Student: What is the target here, and what are we starting from?
Target, UDP-glucose 4-epimerase from Bacillota: MKKANTYLFKKQILESKEITVTDSNMTRFMMTLSEAVDLTLEACVRAQGGEIFVLKMPVICLKDLVDVTIEEVSKKYNVNSEEIKIKEIGLRPGEKLYEELMTCEESKNAVELDRMFVIPSLYSNKFSGENEGAPLAKVQNYSSHNQIPLTKQELKELILKEEII
Starting binder, a nanobody: DVQLVESGGGVVQPGGSLRLSCVASGYSVSGLSVGWYRQAPGKEREKVAHINLYNNIDYADSAKGRFTISRDESKNTVYLQMNSLRPEDTAAYYCRAFSLTSPRIYWGQGTLVTVSS

Predicted structure:
């Protein structure tokens, strides 16, 4: 899903030199393919039944994603980056500037592991095995707007490593 | 598991100097993008300085010319040399690392810097 935004921006740069952006102040959680695979494998090993596993993910700012995409596509395809226009089209009804990873209510019974949170089964609030005795997560709203995003340079390095552009 | 431990904070007079240290464990600092952030009372945490995997350095405008970030791979440590300190530099200073391969952000617990006469 997040790779689709960079592919759309790349296409817009090359074909029309105009990128459409919902709102440059948006923040989103970023999950790489390799991380999604790792989460799935770890969850399979840990699962007892009925738990929800929530991956810890870095946050990105859409403005930085746009800036990095313009910069890197312009370099790769010899486009004059100063000719590229950004059109902000605004949020649609029901859209948010941020994403929620885990609500405050969900966090009340969640435990915190190194790479993820674990929300217990609805049928039991108790964990067993590996998850028993793990520290409780801080009770709060976990959202993309209350975390410091990756720097623009860190986002650039991640995009290039994952070959998204 | 990466852990970051800051040290070197303290009380200093305006115009003074401090060197902050961030010792990493669990990863080589050569494989991390490392930055220093600060949070003054009642303010949001803000970037001060950053050094990436290729040793490219970025400073906040408030730090340019006064602060120097550096990496010592032999001690697995990132330093922030702070010179010409001002009262507005008073804050908790945090080390932040980003591992490109996981990818994950790691924070230290912070070290307090107080600049007062």
């Amino acid at each position: 899903m997040k790779k689709a935004n960079t592919y759309l921006f790349k296409k817009q740069i090359l074909e029309s030199k105009e990128i459409t952006v919902t709102d440059s102040n948006m923040t989103r959680f970023m999950m790489t393919l390799s991380e999604a695979v790792d989460l799935t494998l770890e969850a399979c090993v840990r699962a007892q039944g009925g738990e929800i596993f929530v991956l810890k993910m870095p946050v990105i700012c859409l403005k930085d994603l746009v800036d990095v995409t313009i910069e890197e596509v312009s370099k790769k395809y010899n486009v004059n980056s100063e000719e590229i226009k950004i059109k902000e089209i605004g949020l649609r009804p029901g859209e948010k500037l941020y994403e929620e990873l885990m609500t405050c209510e969900e966090s009340k019974n969640a435990v915190e592991l190194d790479r993820m949170f674990v929300i217990p089964s609805l049928y039991s609030n108790k964990f067993s095995g590996e998850n028993e005795g793990a520290p409780l997560a801080k009770v709060q709203n976990y959202s993309s707007h209350n975390q410091i995003p990756l720097t623009k340079q860190e986002l650039k390095e991640l995009i290039l490593k994952e070959e998204i552009i | 598991d990466v852990q970051l431990v800051e040290s070197g904070g303290g009380v200093v007079q305006p115009g003074g100097s401090l060197r902050l240290s961030c010792v990493a464990s669990g990863y080589s600092v050569s494989g991390l993008s490392v930055g220093w952030y600060r949070q003054a009372p009642g303010k949001e945490r803000e970037k001060v300085a950053h050094i990436n995997l290729y040793n490219n350095i970025d400073y906040a405008d408030s730090a340019k010319g006064r602060f120097t970030i550096s990496r010592d791979e032999s001690k697995n440590t990132v330093y922030l040399q702070m010179n010409s300190l001002r009262p507005e530099d008073t804050a908790a200073y945090y080390c932040r690392a980003f591992s490109l391969t996981s990818p994950r952000i790691y924070w230290g617990q912070g070290t307090l810097v107080t600049v007062s006469s």

Tutor: The target is an enzyme that interconverts UDP-glucose and UDP-galactose; the sequence shown may be only one domain of it. The site combines helix residues E35, Q153, E154, E157, L158 and K161 with loop residues K56, P58, D114, R115 and I148 to T151. So the binder meets acids, a few bases and some greasy patches. Both the structures and the outcomes we discuss come from a structure prediction model; no assay has measured any of this binding. Residues are numbered sequentially along each chain, not by an antibody scheme.

Student: The first swap is in CDR1 of the binder, serine to glycine: S33G. How would you rate it for affinity?

Tutor: Negative, most likely: it is predicted to bind worse than the parent, so the parent stays. In the parent, S33 hydrogen-bonds to the target's E154 and rests against it. The model can't place G33 confidently. Glycine has no side chain to offer E154, which probably accounts for the loss.

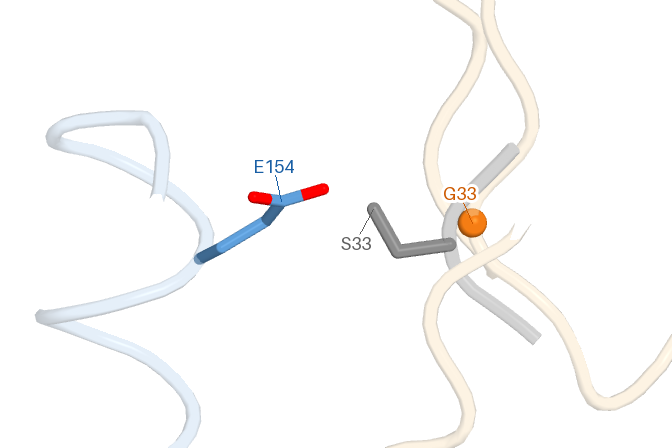
S33G close-up, with the old side chain in gray, the new residue in orange and the target's E154 in blue. Each close-up shows one of several predicted models, with close polar atoms joined by dashes; only those that persist from model to model count as bonds in the text.

Student: Now CDR3, arginine to lysine: R96K. Is this variant worth synthesizing if the goal is a better predicted affinity?

Tutor: No, it probably binds worse, by the model's prediction, and R96 stays. That arginine forms a salt bridge with the target's E154. Lysine keeps the positive charge, yet K96 gets no reliable placement. Perhaps arginine's larger head group matters as well as its charge.

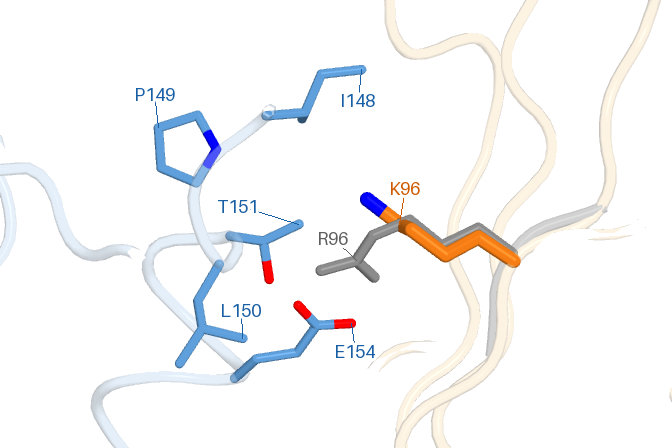
R96K laid onto the earlier design's pose, near target residues I148, P149, L150, T151 and E154.

Student: Back to position 33, this time serine to phenylalanine: S33F. Does it reduce binding?

Tutor: No, it is predicted to increase it, and F33 is carried into the new parent. S33 touched only E154; F33 lies against Q153, E154 and E157. The hydrogen bond to E154 goes, as does one from N52 to E157, while D1 of the binder gains contact with the target's D114. The larger aromatic surface likely outweighs the lost polar contacts.

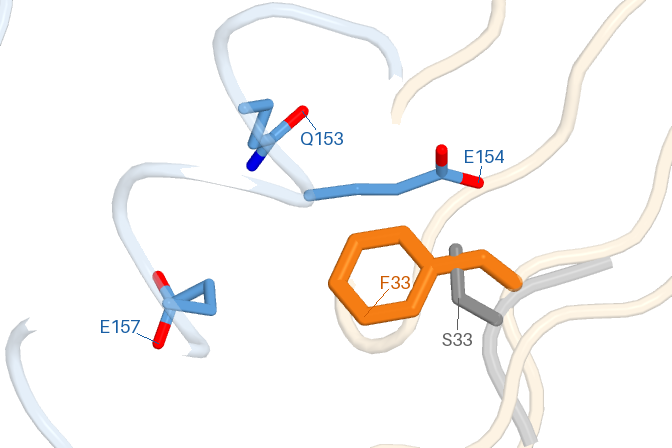
S33F close-up, with target residues Q153, E154 and E157.

Student: With F33 in the parent, what about an acid there, F33D? Is it an upgrade?

Tutor: No, a downgrade, and the predicted drop is large. The parent keeps F33, which covers Q153, E154 and E157. D33 has no trustworthy pose. It gives up the aromatic surface and would put a negative charge near two glutamates, a likely source of repulsion.

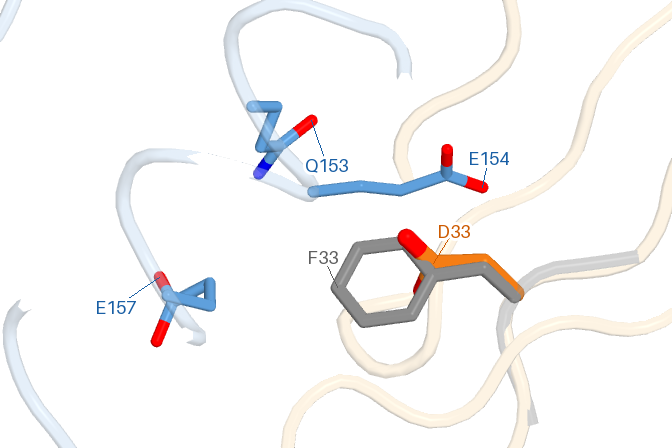
F33D laid onto the earlier design's pose, with target residues Q153, E154 and E157.

Student: Next, two swaps together: F33S in CDR1 and L100V in CDR3. Do they improve or worsen binding to the target?

Tutor: They worsen it, by a wide margin in the prediction, so neither is kept. F33 contacts Q153, E154 and E157, while L100 sits against E157, L158 and K161. Neither replacement is placed with confidence. F33S gives back the aromatic surface, which probably hurts, but this variant alone can't divide the blame.

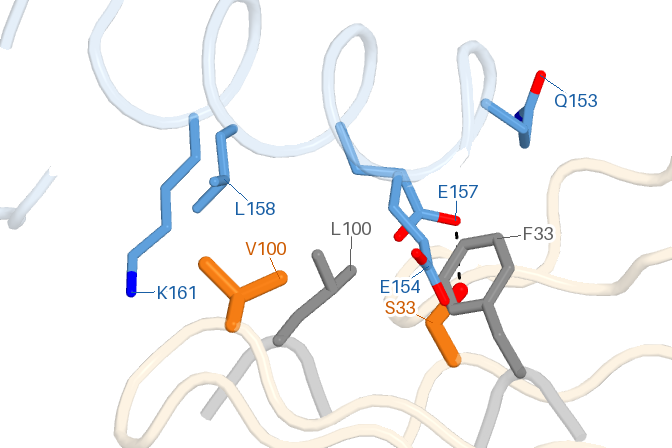
F33S and L100V close-up, with target residues Q153, E154, E157, L158 and K161.

Student: Another CDR3 pair: P103W and R104V. How do you rate it?

Tutor: Negative, most likely; the model expects weaker binding than the parent's, and both swaps are dropped. P103 touches E35 and L158. W103 reaches M30, M31, T32, P58, L158 and E162 instead. R104 loses its salt bridge and hydrogen bond to D114, with V104 making only slight contact with D114 and R115, and I105 no longer meets L150. More contacts at one position clearly don't guarantee a better ranking, and these don't show which swap is responsible.

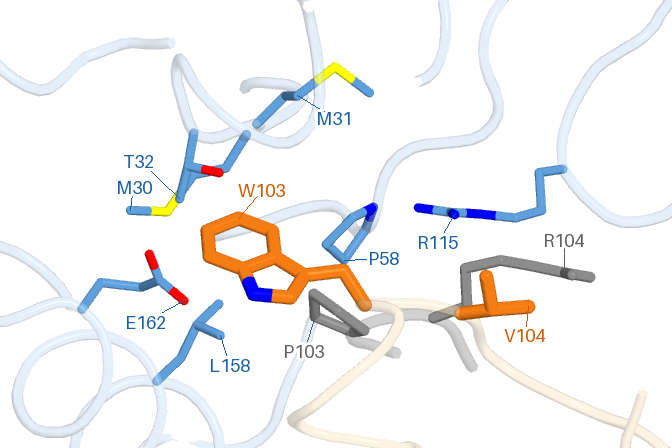
P103W and R104V close-up, with target residues M30, M31, T32, P58, R115, L158 and E162.

Student: What if position 103 alone changes, proline to valine: P103V? Is that variant worth making?

Tutor: Yes, likely worth it: predicted binding improves, and V103 joins the parent. Valine keeps the contacts with E35 and L158 and adds P58, although D1 loses its touch on D114. A compact, greasy side chain plausibly suits the nonpolar P58 and L158.

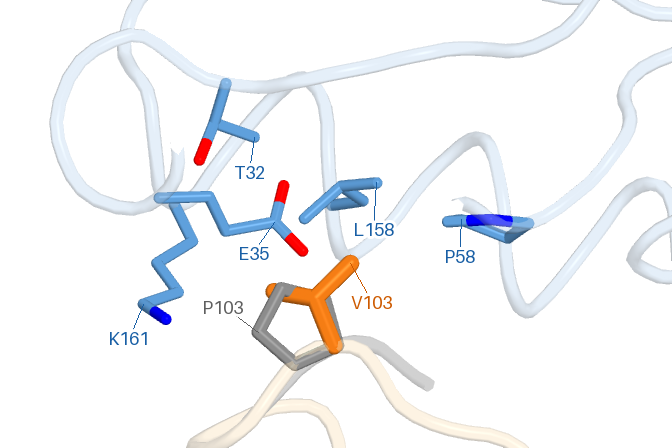
P103V close-up, with target residues T32, E35, P58, L158 and K161.

Student: Also in CDR3, phenylalanine to alanine: F98A. Does it reduce binding?

Tutor: Yes, it is predicted to reduce it sharply, so F98 remains. That ring packs against L150 and E154 of the target. The model has no dependable position for A98, whose single methyl group is probably too small to replace the ring's contact.

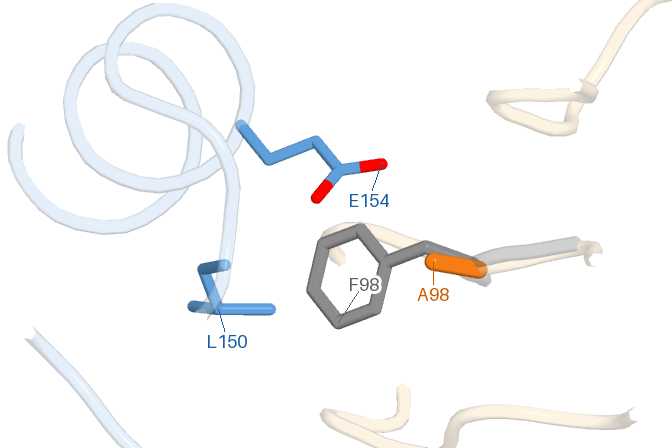
F98A laid onto the earlier design's pose, with target residues L150 and E154.

Student: Position 33 faces glutamates, so consider a positive charge there: F33R. Is it an upgrade?

Tutor: No, a downgrade, and a large one by prediction; F33 stays. The parent's ring lies along Q153, E154 and E157, whereas R33 isn't confidently placed. Opposite charge near the glutamates sounds attractive, but it evidently doesn't make up for the ring. Aromatic surface seems to count for more here.

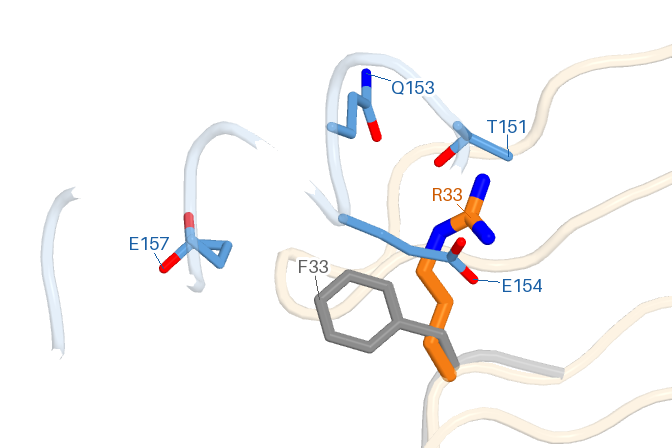
F33R laid onto the earlier design's pose, with target residues T151, Q153, E154 and E157.

Student: Then R96 again, now to asparagine: R96N. Does that improve or worsen binding?

Tutor: It worsens it, with a large predicted loss, and the parent holds. R96 pairs its charge with E154. Asparagine is polar but neutral, so it can't form that salt bridge, and N96 has no confident position. The missing charge is a likely cause.

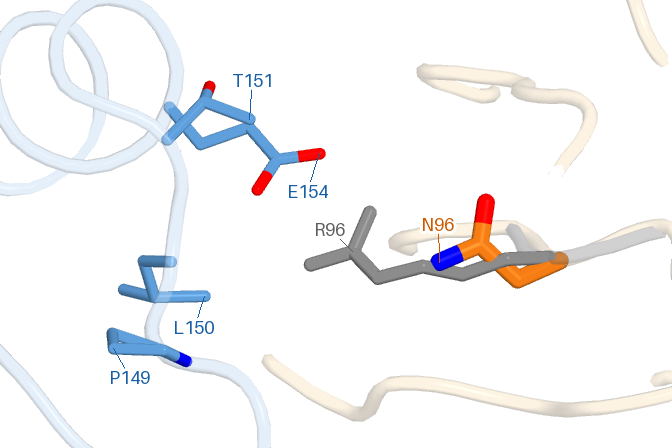
R96N laid onto the earlier design's pose, with target residues P149, L150, T151 and E154.

Student: Let's take L100V by itself, in CDR3. What rating for affinity?

Tutor: Null, most likely; predicted binding is about level with the parent, so L100 is kept. V100 still packs on E157, L158 and K161, but the backbone hydrogen bond to K161 is gone. Both side chains are nonpolar, which may be why they're interchangeable. It also suggests F33S did most of the harm in the earlier pair, though that parent still had P103.

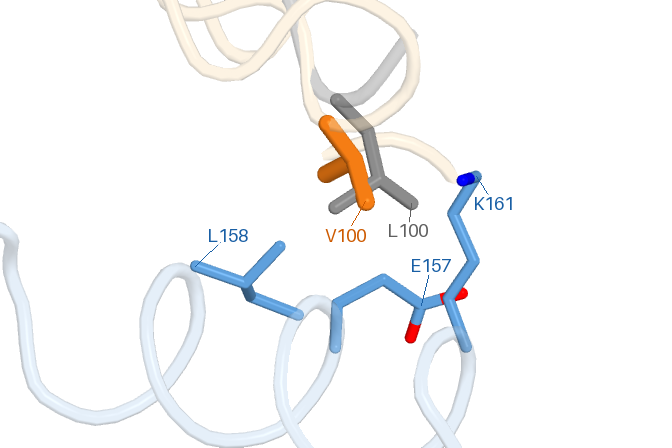
L100V close-up, with target residues E157, L158 and K161.

Student: Two CDR3 swaps at once: L100N and R104Y. Is this variant worth synthesizing?

Tutor: No, it probably binds much worse, according to the model, and neither swap is adopted. L100 rests on E157, L158 and K161; R104 makes a salt bridge with D114 and packs on R115. Neither new side chain has a reliable pose. Polar asparagine may suit L158 poorly, but the two effects can't be separated.

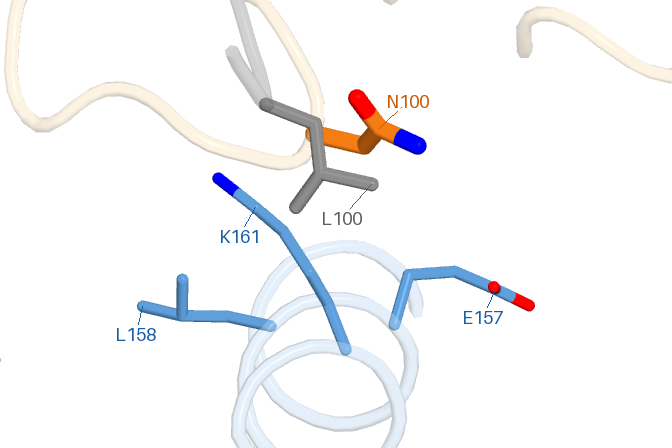
L100N laid onto the earlier design's pose, with target residues E157, L158 and K161.

Student: Another neighboring pair: R104Q and I105V. Do they reduce binding to the target?

Tutor: No, the prediction is that they increase it, and both enter the parent. Q104 gives up the salt bridge with D114 but still packs on R115. V105 only grazes P58 and L150, where I105 had packed on L150, and L100 loses K161 as a packing partner. One possible benefit is that neutral glutamine no longer sets a positive charge beside R115. Which swap helps, or whether both do, remains open.

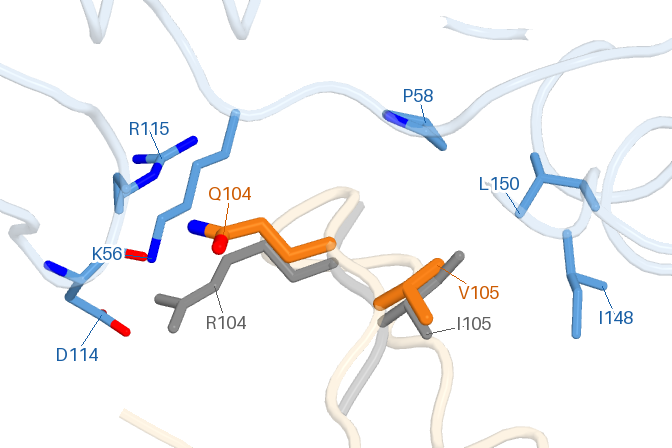
R104Q and I105V close-up, with target residues K56, P58, D114, R115, I148 and L150.

Student: Now one swap in CDR2 and one in CDR3: Y54W with F98M. Is the pair an upgrade?

Tutor: No, a downgrade, with a steep predicted loss; Y54 and F98 stay. Y54 packs on E157, and F98 on L150 and E154. Neither replacement is confidently positioned. Methionine is greasy but not aromatic, so losing the ring at 98 may contribute, though Y54W can't be cleared.

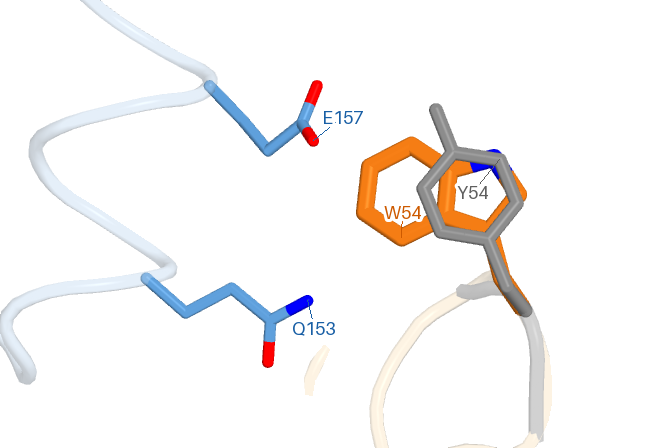
Y54W laid onto the earlier design's pose, with target residues Q153 and E157.

Student: In CDR3 again, serine to alanine: S102A. Does it improve or worsen binding?

Tutor: Neither; it looks neutral in the prediction, and S102 is retained. Position 102 hydrogen-bonds to R115 through its backbone, and A102 does the same. That probably explains the tolerance, since the side chain isn't what makes the bond. L100 regains contact with K161, without a visible benefit in the ranking.

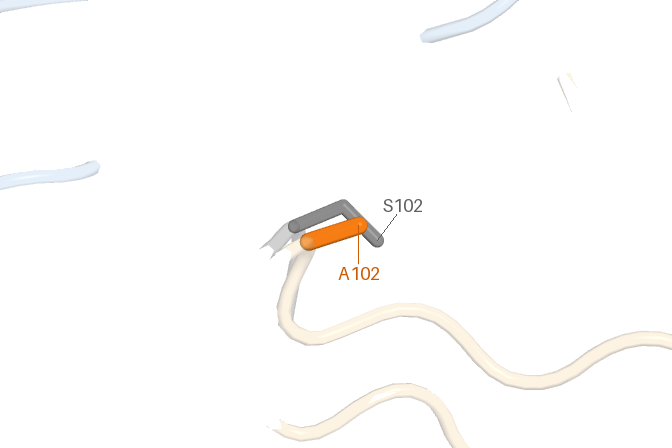
S102A close-up, with no target residue near enough to be drawn.

Student: And N52V in CDR2 together with L100F in CDR3? How do you rate that pair?

Tutor: Negative, most likely, and strongly so by prediction; the parent is unchanged. N52 hydrogen-bonds to Q153 and packs on it, while L100 touches E157 and L158 and bonds to K161 through its backbone. Neither V52 nor F100 has a settled pose. Valine's side chain can't hydrogen-bond to Q153, a plausible part of the loss, but L100F may matter too.

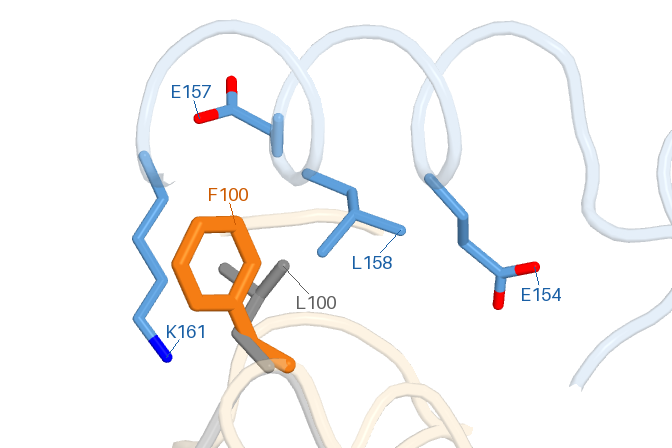
L100F laid onto the earlier design's pose, with target residues E154, E157, L158 and K161.

Student: So which design comes out best overall?

Tutor: The parent carrying S33F, P103V, R104Q and I105V. It is predicted to bind far better than the starting design, with moderate confidence in its interface.
Best design: DVQLVESGGGVVQPGGSLRLSCVASGYSVSGLFVGWYRQAPGKEREKVAHINLYNNIDYADSAKGRFTISRDESKNTVYLQMNSLRPEDTAAYYCRAFSLTSVQVYWGQGTLVTVSS

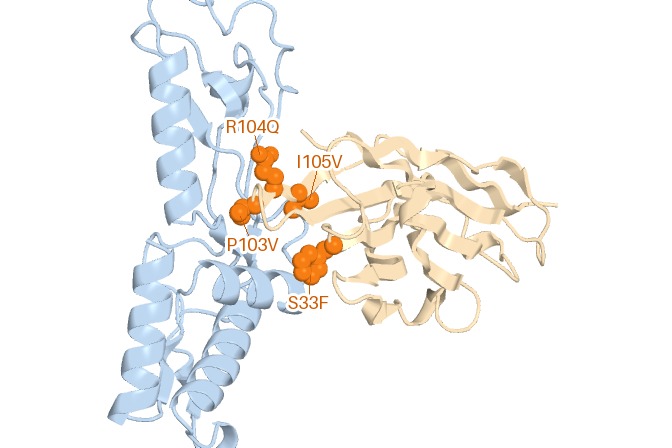
The whole complex, with the target in pale blue, the binder in pale orange and the side chains that differ from the start as orange spheres.

Student: What does this target want from a binder, then?

Tutor: The predictions favor an aromatic ring at position 33, against Q153, E154 and E157; glycine, aspartate and arginine all fare worse there, as does serine. They favor arginine at 96 to pair with E154, since neither lysine nor asparagine substitutes well. F98 should stay aromatic against L150 and E154: alanine alone is costly, and methionine fails in a pair.

At 103, compact valine beats proline beside P58 and L158, while tryptophan does poorly alongside R104V. Position 100 accepts leucine or valine; asparagine and phenylalanine appear only in losing pairs, so doubt remains. At 104, the salt bridge to D114 seems dispensable, because glutamine does well together with I105V. Position 102 tolerates alanine, as its backbone makes the bond to R115.

Keeping N52 and Y54 is the cautious choice, though both were changed only in pairs. H50 and the framework contacts at Y37, R45 and W107 were never varied, so their importance is unknown. Above all, avoid trading the ring at 33 for a charge, or the charge at 96 for a neutral side chain, and don't assume that more contacts mean stronger predicted binding.